Student: The target is ribosome maturation factor RimM from a Bacillota bacterium: MNYYRIGRIMKPHGIRGAFKVFVETDFPQRFKDDKVITLEHKGERKDFPLEDVKFLNGGVVVLKVTGIESPEEATLYKNASLVIPEEELFPLDEDMFYEHELIGCRVLDGEKEIGSLKEIFFNGGTDVYVVESSEGKEIMIPAVKAFIKEINTDERTICVELIEGMME

The starting minibinder is: SFEPTPKEKRIIELRKITIRFFSELIKELKAEGESEKVILWLNAVSIPIQFMPEKKAIKELKRIAKLYPDSPAVKRLRKDIAEFEKQ

Tutor: All structures and binding outcomes here are computational predictions, and none has been measured.

Student: What does A44F do to the binder?

Tutor: It is predicted to be neutral, so the starting design remains our reference. A44, in the binder's second helix, touches the target's P142. Phenylalanine also reaches T126, V128 and V144, but a few contacts near the binder's N-terminus disappear, perhaps offsetting that gain.

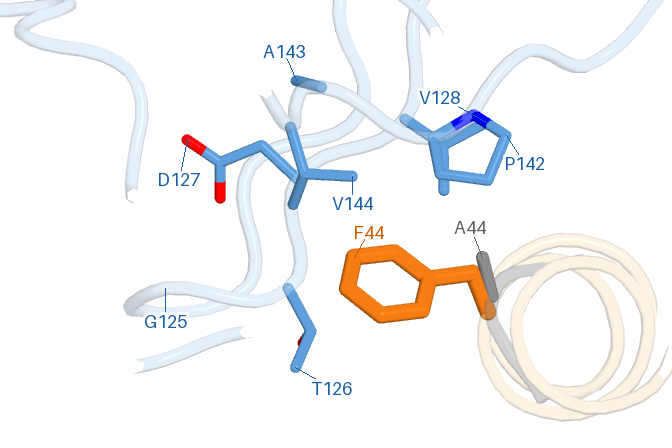
A44F near target T126, V128, P142 and V144, with the old side chain gray, the new one orange and target residues blue, as in all close-ups. Here and below, any dashes link polar atoms that lie close in one sampled model; the discussion ignores those that don't recur across predictions.

Student: What about I47A, in the same helix?

Tutor: This mutation is expected to help, and the mutant becomes the reference. Isoleucine only grazes the target's F121 and N123, whereas alanine rests against F121. The smaller side chain may let the helix settle closer. Binder W41 also picks up target G165, though some contacts with N57 and N79 go.

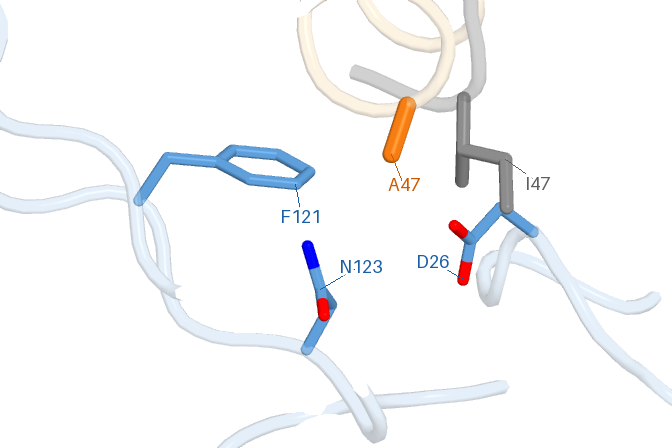
I47A with target D26, F121 and N123.

Student: And if we make V45A?

Tutor: The prediction is strongly deleterious, so we keep valine. V45, also in the second helix, lies against the target's M140, and with alanine the complex cannot be modelled reliably. Lost hydrophobic packing is a plausible cause, but there are no dependable new contacts to inspect.

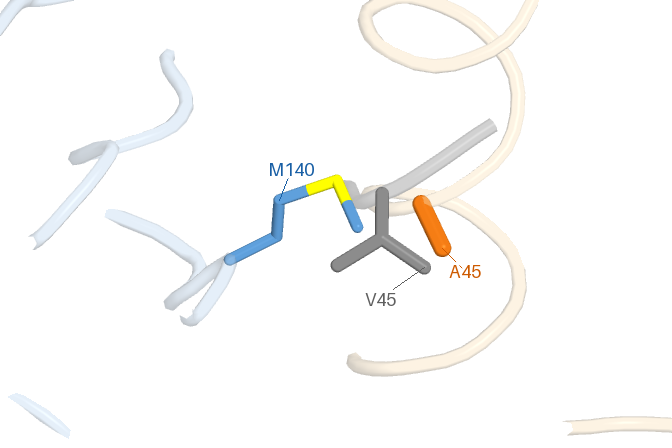
V45A beside target M140.

Student: How does A44V compare with the reference?

Tutor: It is expected to hurt, and A44 stays. Valine keeps the target's P142 and adds T126 and V128, so lost contacts aren't the explanation. It branches at the beta carbon, close to the backbone, which suits a helix less well than alanine and may crowd this spot.

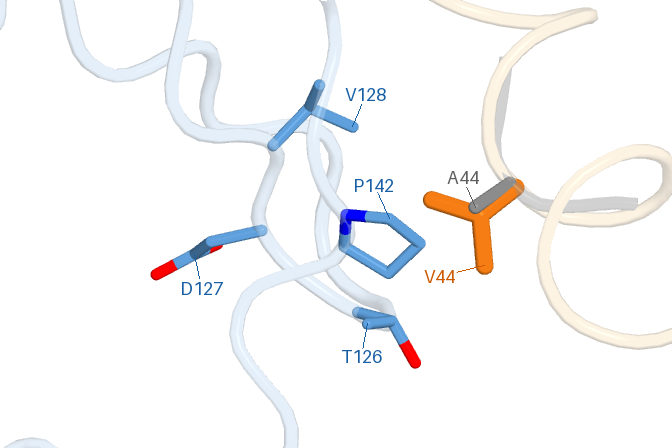
A44V with target T126, V128 and P142.

Student: Then what happens with A44M?

Tutor: Methionine comes out neutral in the prediction and isn't adopted. It extends beyond the target's P142 to T126 and V144. As with phenylalanine, there seems to be room for a larger nonpolar side chain without a beta branch, but no reward for it.

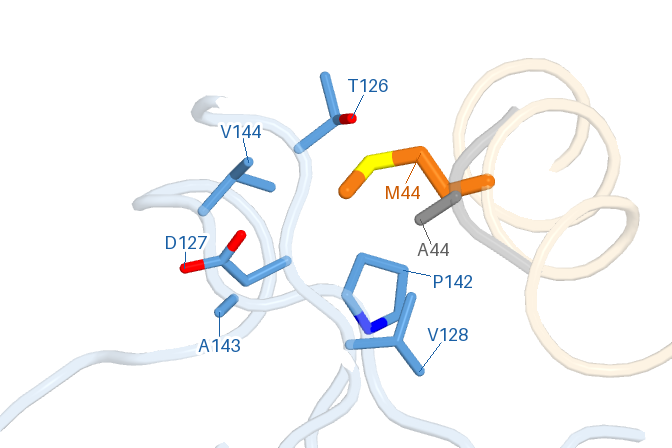
A44M among target T126, P142 and V144.

Student: What about V38R, earlier in that helix?

Tutor: It is predicted to be beneficial, and we carry it forward. Valine touches the target's I163. Arginine preserves that contact and adds a hydrogen bond to the backbone of E164, while the binder shifts position. Its long hydrocarbon stem and polar tip probably let it serve both purposes.

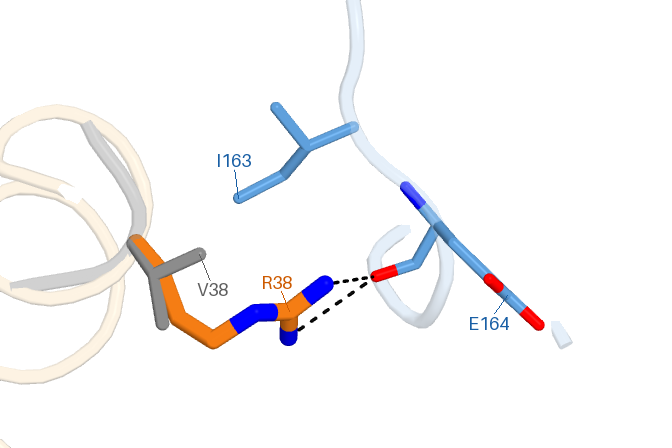
V38R alongside target I163 and E164.

Student: With R38 in place, what does V45A do?

Tutor: It is expected to hurt here too, so V45 remains. Alanine still touches the target's M140, but the binder moves: its W41 loses target P142, and its M52 loses M140. Binder F2 finds new contacts elsewhere, apparently without compensating. Valine's bulk may help seat the helix on this hydrophobic patch.

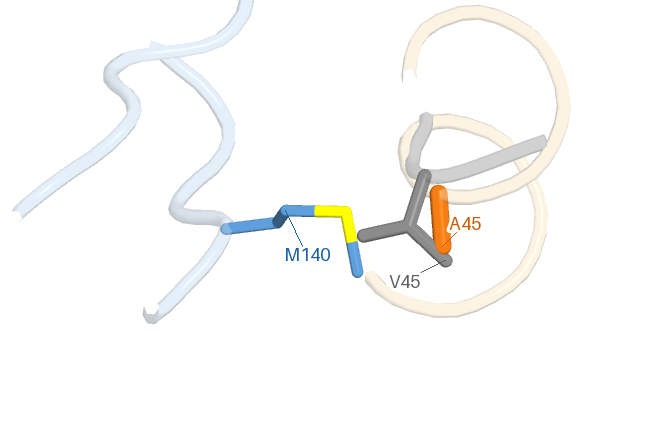
V45A and target M140.

Student: How about F51Y, just past the second helix?

Tutor: No real change is predicted, and the reference stands. In the reference, F51 leans on the target's F121. Tyrosine does likewise and adds V23, and in the shifted pose the binder's first helix meets target R8 and F22. Those additions bring no clear advantage.

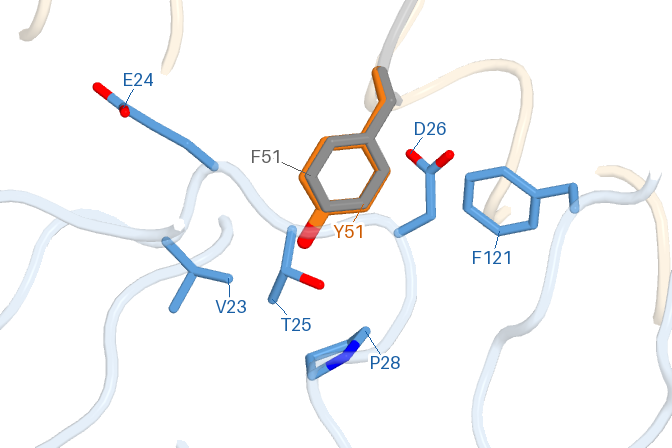
F51Y with target V23 and F121.

Student: What does the charged substitution A44R give?

Tutor: It is expected to hurt badly, and we discard it. Arginine retains the target's P142 and forms a hydrogen bond with T126, with the binder repositioned. Since bulky nonpolar residues were tolerated, I suspect the cost is placing a charge on a largely nonpolar surface without an acidic partner.

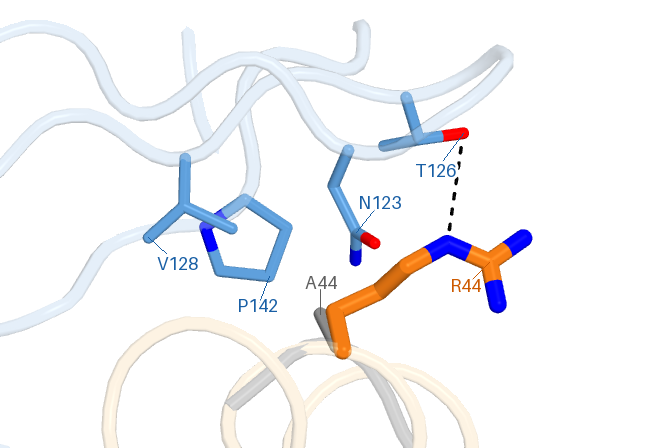
A44R near target T126 and P142.

Student: And the smaller, polar A44T?

Tutor: Threonine is predicted to be deleterious, leaving alanine in place. It adds the target's T126 to the P142 contact, and the pose moves. It shares valine's beta branch, which strengthens the suspicion that this shape fits the position poorly.

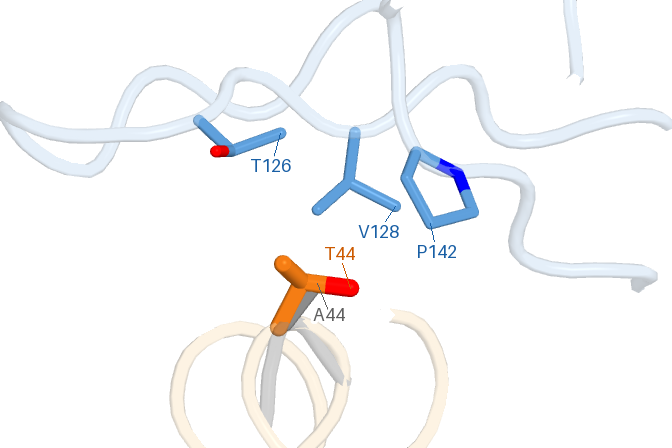
A44T with target T126, V128 and P142.

Student: What happens with P48I, within the second helix?

Tutor: The mutation is expected to hurt, so proline stays. P48 nestles among the target's F121, V128 and M140. Isoleucine loses V128, and as the binder shifts, its A47 leaves F121 and its I49 leaves M140. Proline is often awkward in helices, but its compact ring may match this surface.

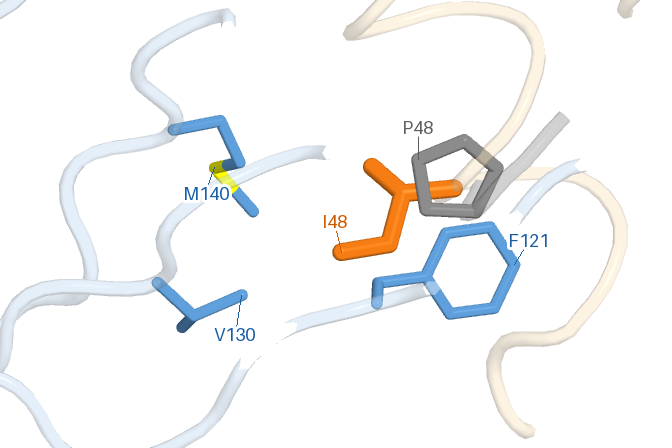
P48I beside target F121, V130 and M140.

Student: What about M52R, in the loop after that helix?

Tutor: The prediction is beneficial, making this mutant the reference. Methionine contacts the target's M140. Arginine keeps that contact and forms salt bridges with E119 and E138. The pose adjusts and binder W41 loses its hydrogen bond to the M140 backbone, but pairing with the acids bordering the hydrophobic patch probably outweighs that.

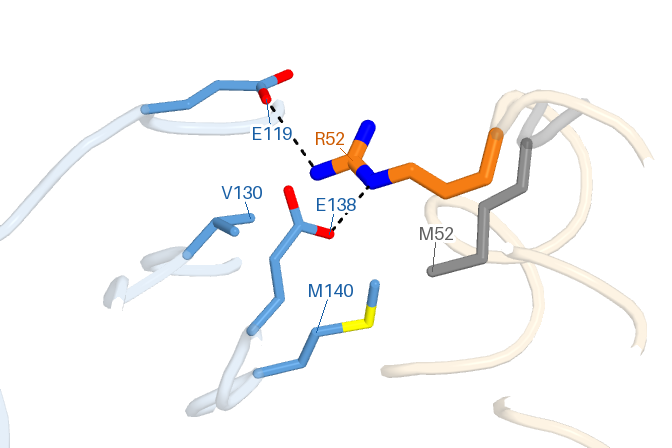
M52R with target E119, E138 and M140.

Student: How does an aromatic ring fare in R38Y?

Tutor: A large deleterious effect is predicted, and we retain R38. Tyrosine keeps both the target's I163 and the hydrogen bond to the E164 backbone, and also lies against E164. Neighboring binder K37 loses its bond to the E161 backbone. Removing a positive charge near these acids may matter, but the contacts don't fully explain so large a drop.

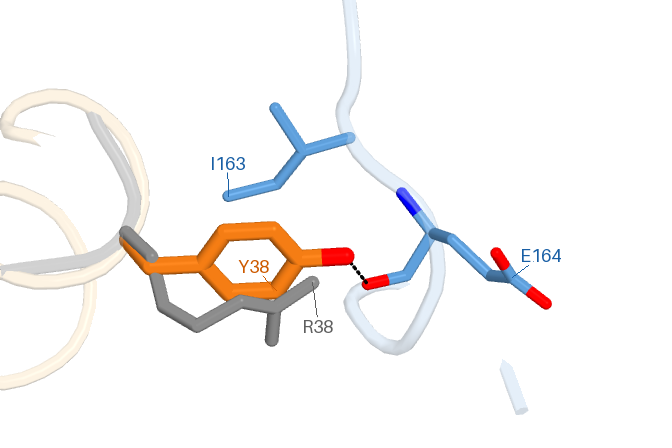
R38Y next to target I163 and E164.

Student: And E60H, in the binder's third helix?

Tutor: It is expected to help, and it joins the reference. E60 has no consistent partner by now, whereas histidine hydrogen-bonds to the target's E138 and touches both E138 and M140. Removing a negative charge near E138 probably contributes. Binder W41 also regains its bond to the M140 backbone, and binder R63 trades backbone bonds at G165 and M166 for one at E138.

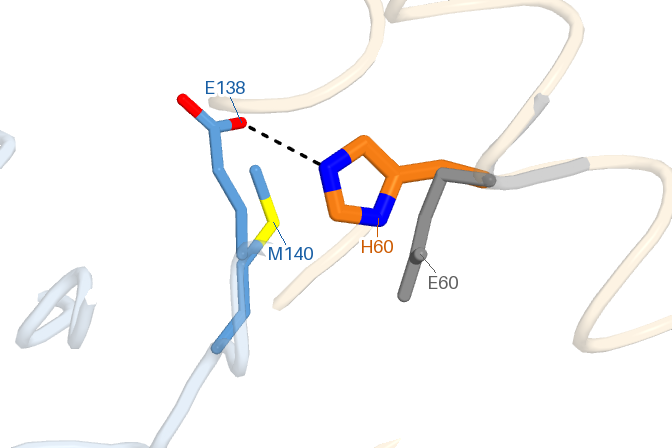
E60H with target E138 and M140.

Student: What does F51R do?

Tutor: It is predicted to be neutral, so F51 is kept. Arginine contacts the target's F121 just as phenylalanine does, and binder L40 gains target P142. Together with the tyrosine result, this suggests the position accepts quite different large side chains.

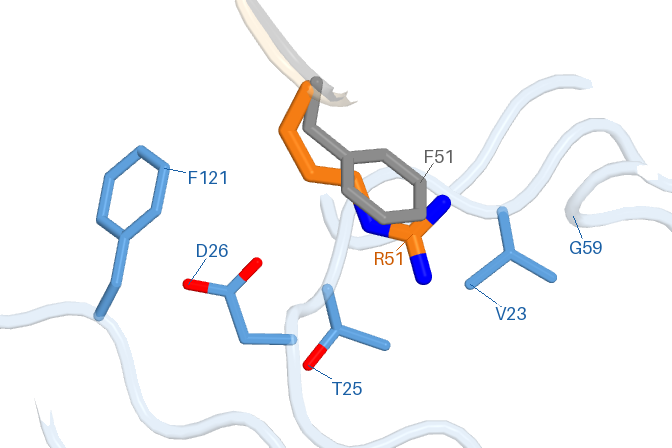
F51R near target V23, D26 and F121.

Student: How does P48I behave in the current reference?

Tutor: Here it is expected to hurt severely, and proline is retained. Isoleucine keeps the target's F121, V128 and M140 this time. Further along the helix, however, binder W41 loses P142 and F147, and binder L40 swaps F147 for P142. In both backgrounds, replacing proline seems to disturb how other residues of the helix meet the target.

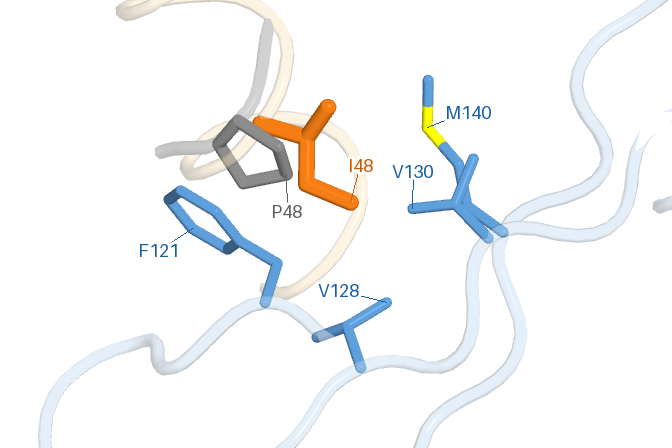
P48I among target F121, V128 and M140.

Student: What about K37Y, near the start of the second helix?

Tutor: Tyrosine is predicted to be strongly deleterious, so we keep lysine. Both touch the target's A146, F147 and I163. But lysine also makes a salt bridge with E161 and a hydrogen bond to the A146 backbone, and tyrosine makes neither. Those polar interactions are probably what packing alone can't replace.

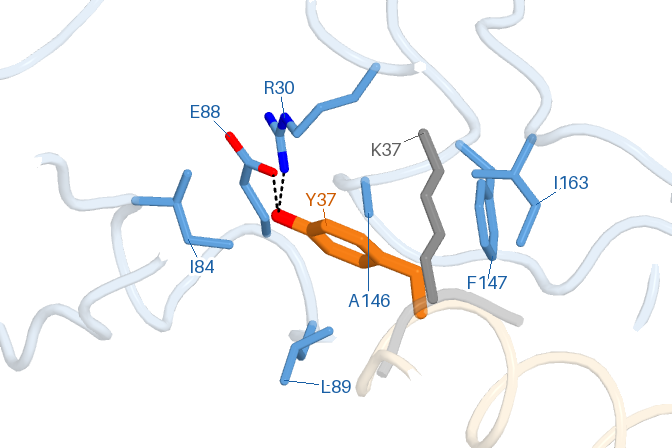
K37Y with target A146, F147 and I163.

Student: And L40M, a turn further along?

Tutor: The predicted effect is neutral, and the reference is unchanged. Leucine sits against the target's F147. Methionine holds that contact and adds A146 as the pose shifts, so either hydrophobic residue appears adequate.

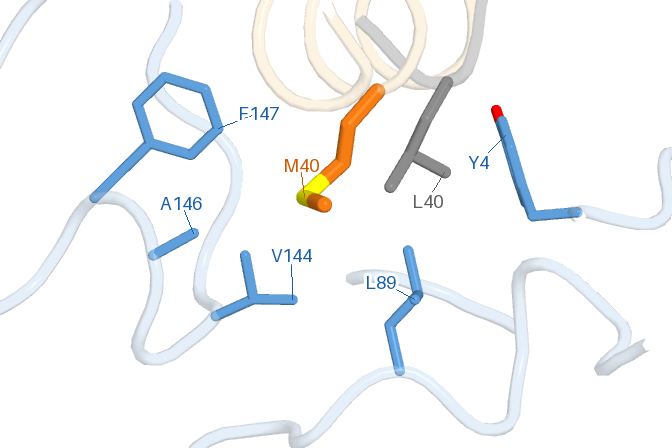
L40M beside target A146 and F147.

Student: Which design comes out best overall?

Tutor: The one combining I47A, V38R, M52R and E60H, which is predicted to bind far better than the starting design and has a confidently modelled interface. Its sequence is: SFEPTPKEKRIIELRKITIRFFSELIKELKAEGESEKRILWLNAVSAPIQFRPEKKAIKHLKRIAKLYPDSPAVKRLRKDIAEFEKQ

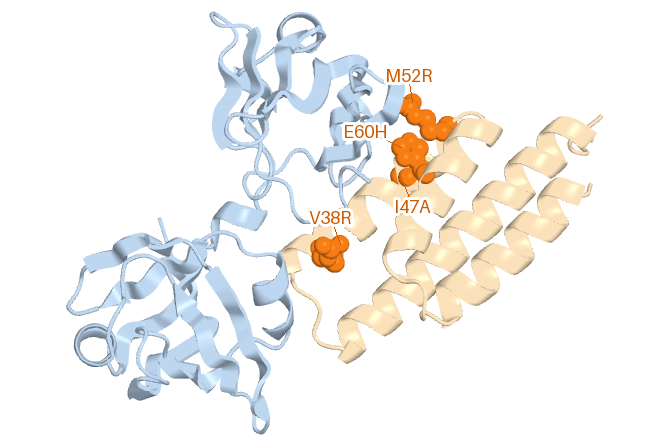
The final complex, with the target pale blue, the binder pale orange and side chains that differ from the start as orange spheres.

Student: So what does this target want from a binder?

Tutor: The predictions favor a closely fitted helix across the target's hydrophobic surface of F121, V128, M140, P142, F147 and I163. On the binder, that means valine at 45, proline at 48, a small alanine at 47, and leucine or methionine at 40. Alanine is enough at 44, while 51 is permissive. W41 spans much of this surface and bonds to the M140 backbone, though it is never mutated here, so its importance is inferred from contacts.

Around that patch, the predictions favor side chains that combine packing with polar interactions. Binder K37 pairs with target E161, R38 reaches the E164 backbone, R52 pairs with E119 and E138, and H60 hydrogen-bonds to E138.

They disfavor tyrosine at 37 or 38, beta-branched residues or arginine at 44, shrinking V45 to alanine, and replacing P48 with isoleucine. Extra contacts alone are a poor guide, since several mutants touch more of the target with no predicted gain in binding.